# A minibinder against bacterial ribosomal protein uS9

A phenylalanine projects from a helix of the target, bacterial small ribosomal subunit protein uS9, with valines and charged side chains around it. This is the surface that a 93-residue helical minibinder faces.

Target sequence: MPPGLRYYGTGRRKEAIAKVWLKPGSGQFNINGKSLTEYFCNRKVLEFQVARPLVITNTQLNYDVFAEAYGGGVPGQAGAISLGISRALLEVSPDFRVKLKREGFLTRDPRTKERKKYGHKRARKSFQYTKR

Starting binder sequence: SEELEEKARSLGEQILDSADDAGMSDDEVRFFGNVFKFVIENPRLVFLFGYAREHLKSLIEENKGDPKVAERLKELLRQLEQLIKEMEEELNQ

All structures here are predicted, and each reported effect rests on a computed assessment of the interface, not a measurement.

At the start, the binder's second and third helices surround that phenylalanine, target Phe48. Each step makes one mutation in the reference, meaning the best design so far.

## 1. Phe31→Thr

Binder Phe31, on helix 2, rests against target Val45 and Phe48. Due to Phe31→Thr, the predicted interaction is severely undermined.

The variant cannot be placed reliably on the target. A small, polar threonine probably cannot cover the hydrophobic patch as the ring does. The reference stays.

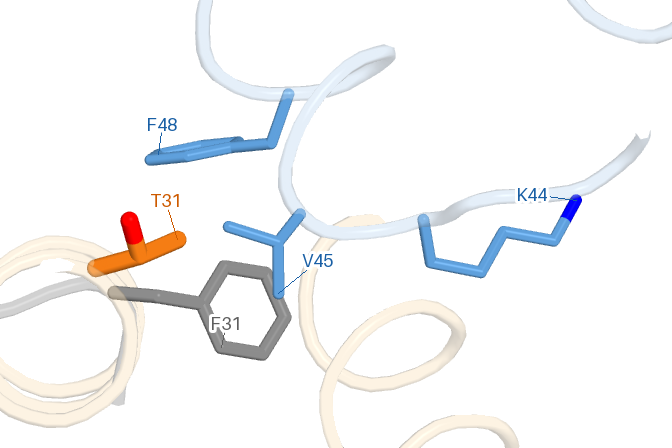
Phe31→Thr, overlaid on the earlier pose, with the old side chain in gray, the new one in orange, and target Lys44, Val45 and Phe48 in blue. Throughout, dashed lines are the polar contacts of just the one model drawn; some don't hold up in repeat predictions, and the text doesn't count them.

## 2. Phe47→Tyr

Binder Phe47, on helix 3, only grazes target Gln60. With the mutation Phe47→Tyr, predicted affinity improves over the reference.

The binder repositions, and the new hydroxyl forms a hydrogen bond with Gln60. Closer engagement of this glutamine may explain the gain, though the bond cannot be separated from the movement. Tyr47 is carried forward.

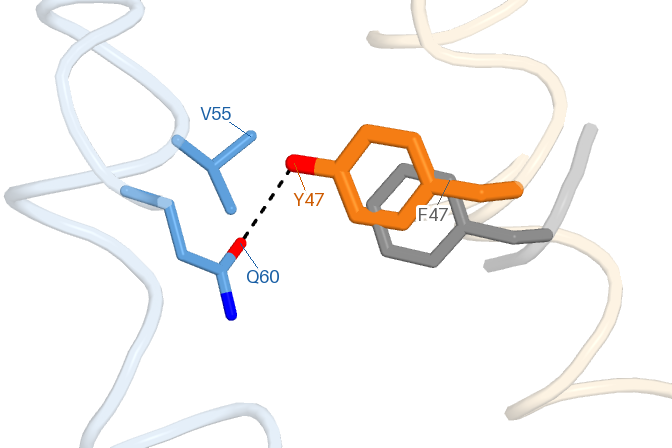
Phe47→Tyr beside target Val55 and Gln60.

## 3. Phe36→His

Binder Phe36, on helix 2, lies against target Phe127 in the starting design but has no stable target contact in the current reference. Introduced into the reference, Phe36→His produces a loss in predicted binding.

Histidine finds no lasting partner either, so the contacts do not explain the loss. Phe36 stays.

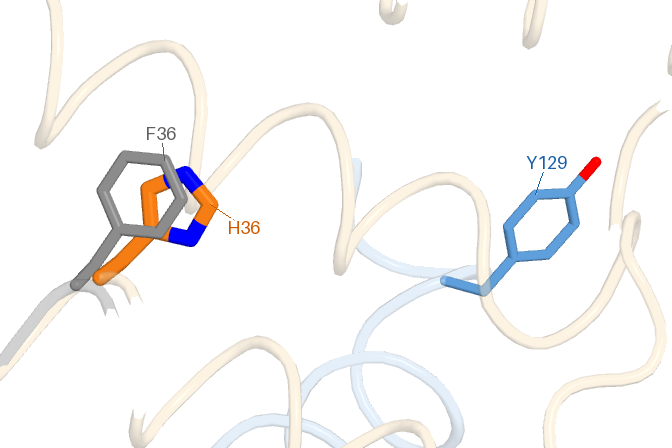
Phe36→His, shown with target Tyr129.

## 4. Tyr51→Asp

Binder Tyr51, on helix 3, lies across target Lys44, Glu47 and Phe48. In silico, the Tyr51→Asp variant's affinity declines relative to the reference.

No dependable binding position emerges. Aspartate lacks the ring that spans these residues, and its charge may sit poorly near Glu47. Tyr51 is kept.

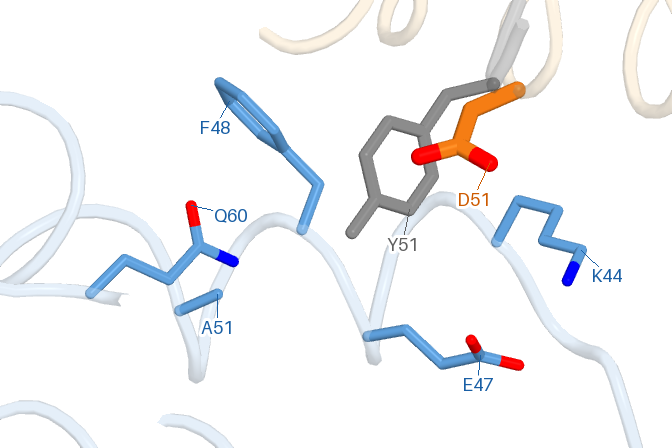
Tyr51→Asp among target Lys44, Glu47, Phe48, Ala51 and Gln60.

## 5. Phe38→Asp

Binder Phe38, on helix 2, touches target Phe48, Arg52, Val55 and Ile56. With Phe38→Asp in place, the binder is predicted to outperform the reference by a wide margin.

Asp38 forms a salt bridge with Arg52. As the binder resettles, its Leu45 meets target Val55, while its Lys37 comes near the like charge of Arg52. Pairing with the arginine appears to be worth more than the ring's broad packing. Asp38 joins the reference.

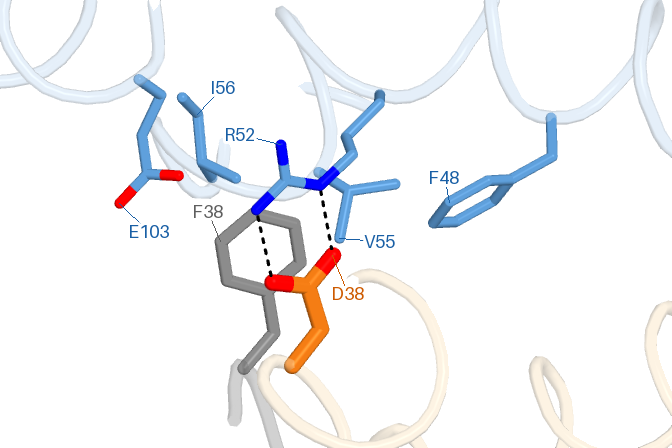
Phe38→Asp with target Phe48, Arg52, Val55, Ile56 and Glu103.

## 6. Leu48→Ile

Binder Leu48, on helix 3, sits against target Phe48 and Val55. When it is changed by Leu48→Ile, the predicted outcome for binding is an improvement.

Isoleucine touches the same residues, and binder Asn34 loses contact with target Phe48. The contacts alone do not explain the gain; branching closer to the backbone may simply fit this hydrophobic spot better. Ile48 is carried forward.

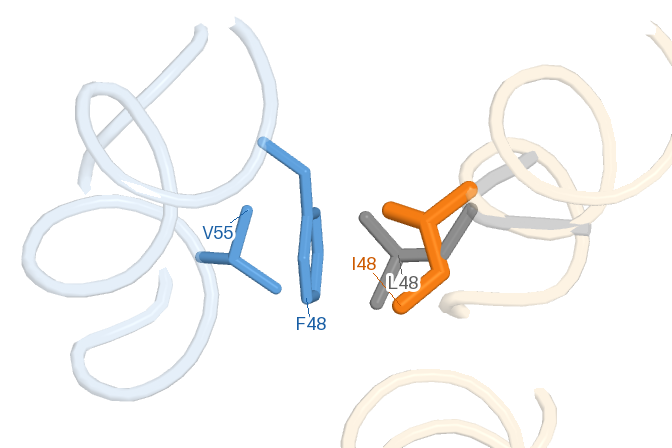
Leu48→Ile against target Phe48 and Val55, with the old binder overlaid on the new pose.

## 7. Tyr47→Trp

Binder Tyr47 leans on target Gln60 and hydrogen-bonds to it. Under Tyr47→Trp, the modelled interaction is essentially undisturbed.

In an adjusted pose, tryptophan gives up the hydrogen bond but touches both Gln60 and target Val55. The position seems to have room for a larger aromatic ring. The reference keeps Tyr47.

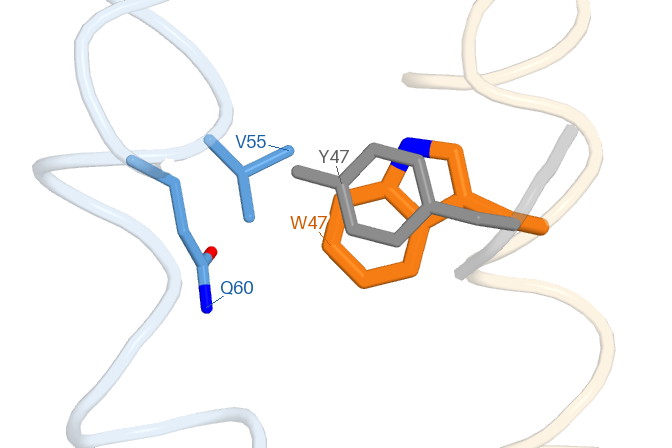
Tyr47→Trp beside target Val55 and Gln60.

## 8. Ile48→Phe

Binder Ile48 nestles against target Phe48 and Val55. With the mutation Ile48→Phe, predicted affinity is greatly diminished versus the reference.

The ring reaches the same partners, but the binder moves: its Asn34 returns to target Phe48, and its Tyr47 no longer rests against target Gln60. The ring is probably too bulky to let the helix seat as before. Ile48 stays.

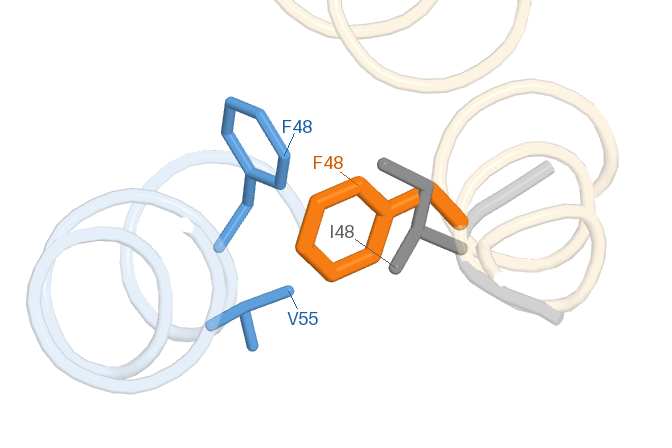
Ile48→Phe against target Phe48 and Val55, with the old binder overlaid on the new pose.

## 9. Leu45→Ala

Binder Leu45, in the loop between helices 2 and 3, contacts target Val55. Introduced into the reference, Leu45→Ala produces no net change in predicted binding.

Alanine hardly reaches Val55, but a rearrangement brings binder Asp38 against that valine and binder Asn34 against target Phe48. The leucine's contact appears replaceable. The reference is unchanged.

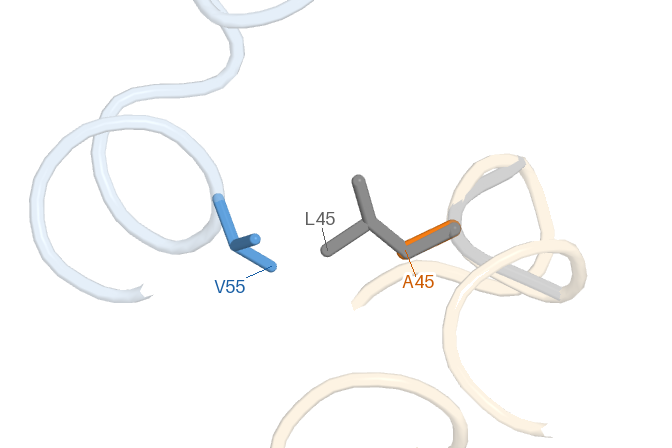
Leu45→Ala near target Val55, with the old binder overlaid on the new pose.

## 10. Tyr51→Gln

Binder Tyr51 still spans target Lys44, Glu47 and Phe48. In silico, the Tyr51→Gln variant's affinity falls far below that of the reference.

Glutamine retains Lys44 and Phe48 but loses Glu47, and the binder slides so that its Asn34 touches target Phe48. Since a neutral replacement does poorly as well as an acidic one, loss of the broad ring is the likely common cause. Tyr51 remains.

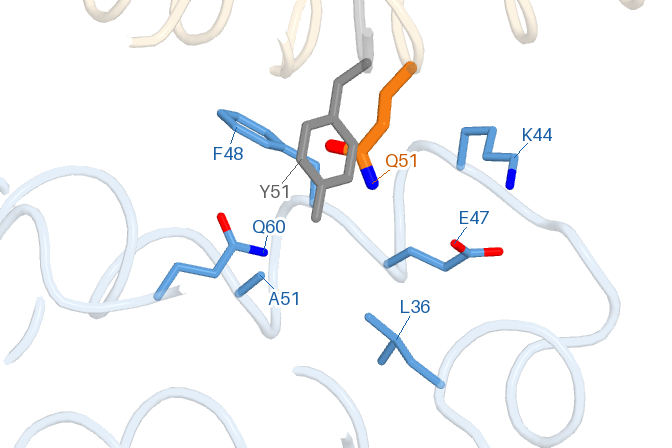
Tyr51→Gln among target Lys44, Glu47, Phe48, Ala51 and Gln60.

## 11. Arg30→Trp

Binder Arg30, on helix 2, only brushes target Arg111. With Arg30→Trp in place, the binder is predicted to underperform the reference.

Tryptophan lies against target Phe48, Gln49 and Arg52, and binder Asn34 gains a hydrogen bond to Arg52. These additions come with a changed pose, which may be less favorable overall. Arg30 is kept.

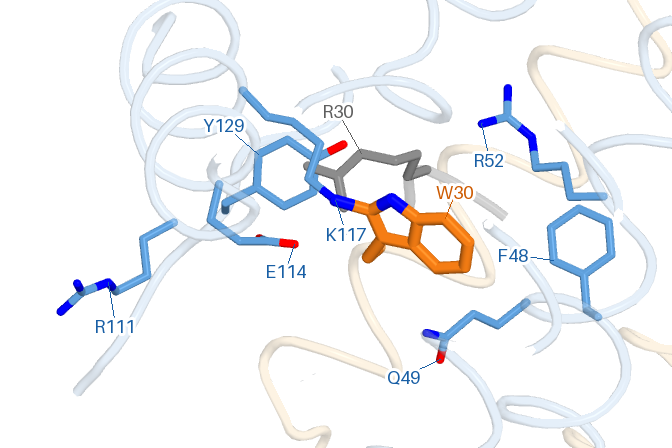
Arg30→Trp with target residues including Phe48, Gln49, Arg52 and Arg111.

## 12. His55→Glu

Binder His55, on helix 3, covers target Val45. When it is changed by His55→Glu, the predicted outcome for binding is a decline.

The binder moves, and glutamate only skims target Lys44 and Val45, forming no salt bridge with the lysine. A carboxylate is probably a poorer cover for valine than the histidine ring. His55 stays.

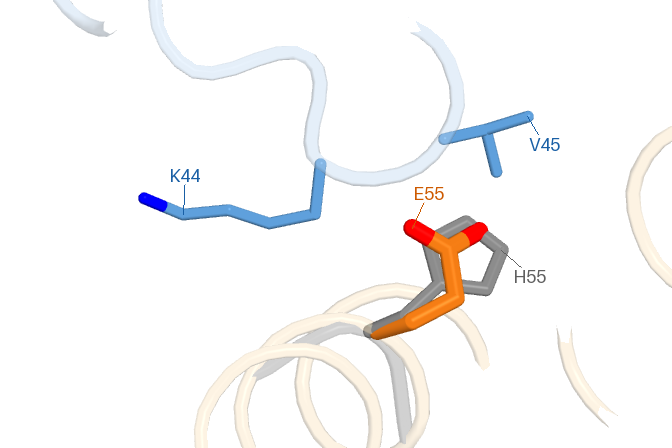
His55→Glu near target Lys44 and Val45, with the old binder overlaid on the new pose.

## 13. Leu45→Gln

Binder Leu45 rests on target Val55 from the loop. Under Leu45→Gln, the predicted interaction is largely undisturbed.

Glutamine keeps that contact and hydrogen-bonds to the Val55 backbone and to target Asn58. The pose adjusts, bringing binder Asp38 onto Val55. The new bonds may only repay the cost of taking a polar group out of water. The reference retains Leu45.

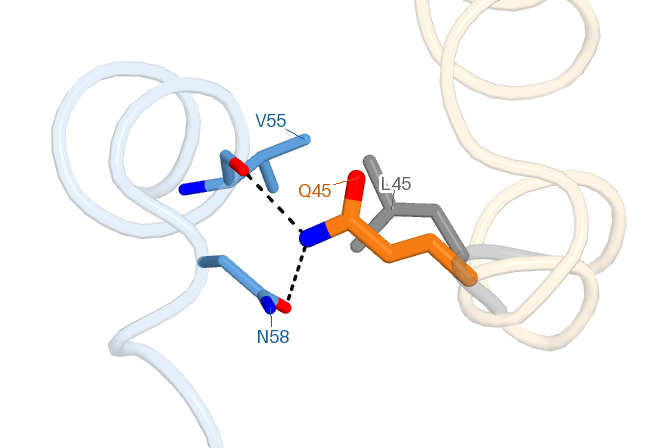
Leu45→Gln beside target Val55 and Asn58, with the old binder overlaid on the new pose.

## 14. Arg30→Phe

Binder Arg30 has only its marginal contact with target Arg111. With the mutation Arg30→Phe, predicted affinity is diminished versus the reference.

The ring settles against target Glu114, and in the altered pose binder Glu41 forms a salt bridge with target Lys99. The contacts do not explain the loss, but both aromatic replacements move the binder, suggesting that flexible, polar arginine suits this edge better. Arg30 stays.

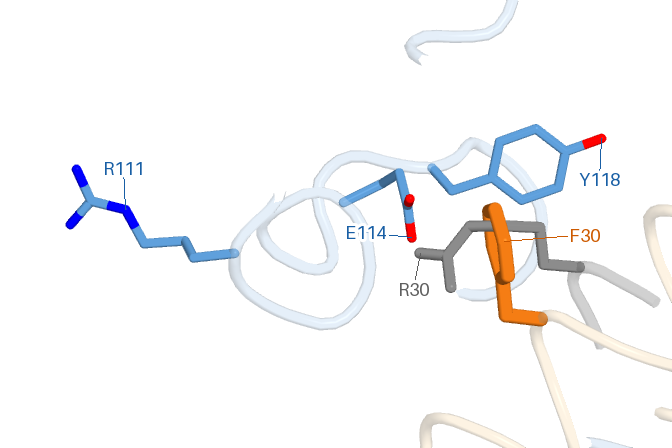
Arg30→Phe with target Arg111, Glu114 and Tyr118.

## 15. Ile48→Glu

Binder Ile48 bridges target Phe48 and Val55. Introduced into the reference, Ile48→Glu produces a large loss in predicted binding.

Glutamate keeps only the contact with target Phe48. The binder is displaced, its Asn34 meeting that ring and its Tyr47 losing both the hydrogen bond and the packing with target Gln60. An unpaired charge in this hydrophobic spot is likely costly. Ile48 is kept.

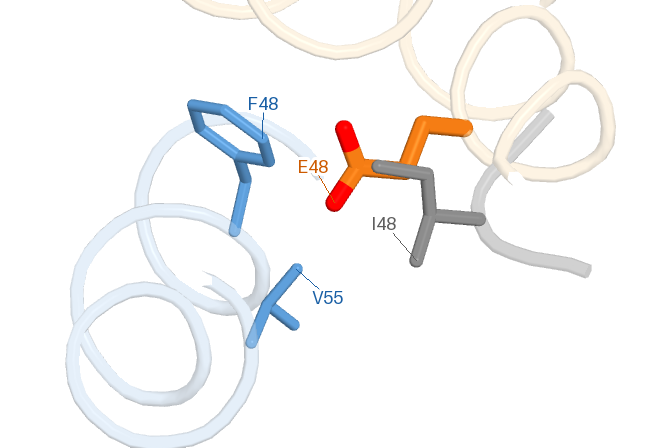
Ile48→Glu by target Phe48 and Val55.

## 16. Tyr47→Phe

Binder Tyr47 meets target Gln60 through both packing and a hydrogen bond. In silico, the Tyr47→Phe variant's affinity is on par with the reference.

Phenylalanine still lies against Gln60, and a change of pose pairs binder Glu41 with target Lys99. The hydroxyl that helped in step 2 appears dispensable now, perhaps because the ring reaches Gln60 without it. Tyr47 remains.

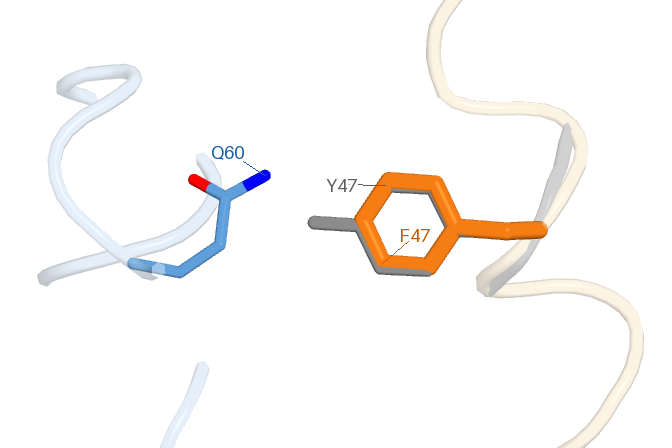
Tyr47→Phe beside target Gln60, with the old binder overlaid on the new pose.

## The resulting design

The best design overall is the one from step 6, carrying Phe38→Asp, Phe47→Tyr and Leu48→Ile. Its interface is modelled with confidence, and it is predicted to bind far better than the starting design.

Final binder sequence: SEELEEKARSLGEQILDSADDAGMSDDEVRFFGNVFKDVIENPRLVYIFGYAREHLKSLIEENKGDPKVAERLKELLRQLEQLIKEMEEELNQ

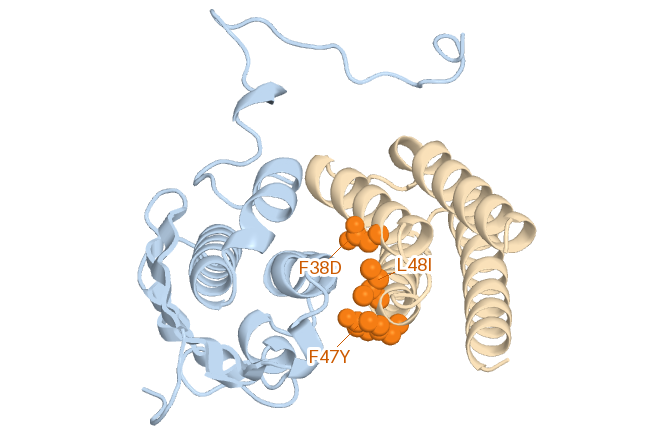
The final complex, with the target in pale blue, the binder in pale orange and the side chains that differ from the start as orange spheres.

## What this target wants from a binder

The predictions favor a hydrophobic center around target Val45, Phe48 and Val55. Binder Phe31 and Tyr51 supply broad rings, His55 covers target Val45, and position 48 does best with a compact, branched isoleucine. Beside this center, the largest predicted gain comes from an aspartate at binder position 38, paired with target Arg52.

Binder position 47 accepts any of the aromatic rings tried against target Gln60, and loop position 45 tolerates leucine, alanine or glutamine. The final model also has salt bridges from binder Asp27 to target Arg111 and from binder Lys37 to target Glu103, though no step tests them.

The predictions argue against small or polar substitutes for the rings at binder positions 31 and 51, extra bulk or an acid at 48, glutamate at 55, histidine at 36 and aromatics at 30. They favor matching the target's shape and charge over simply adding contacts.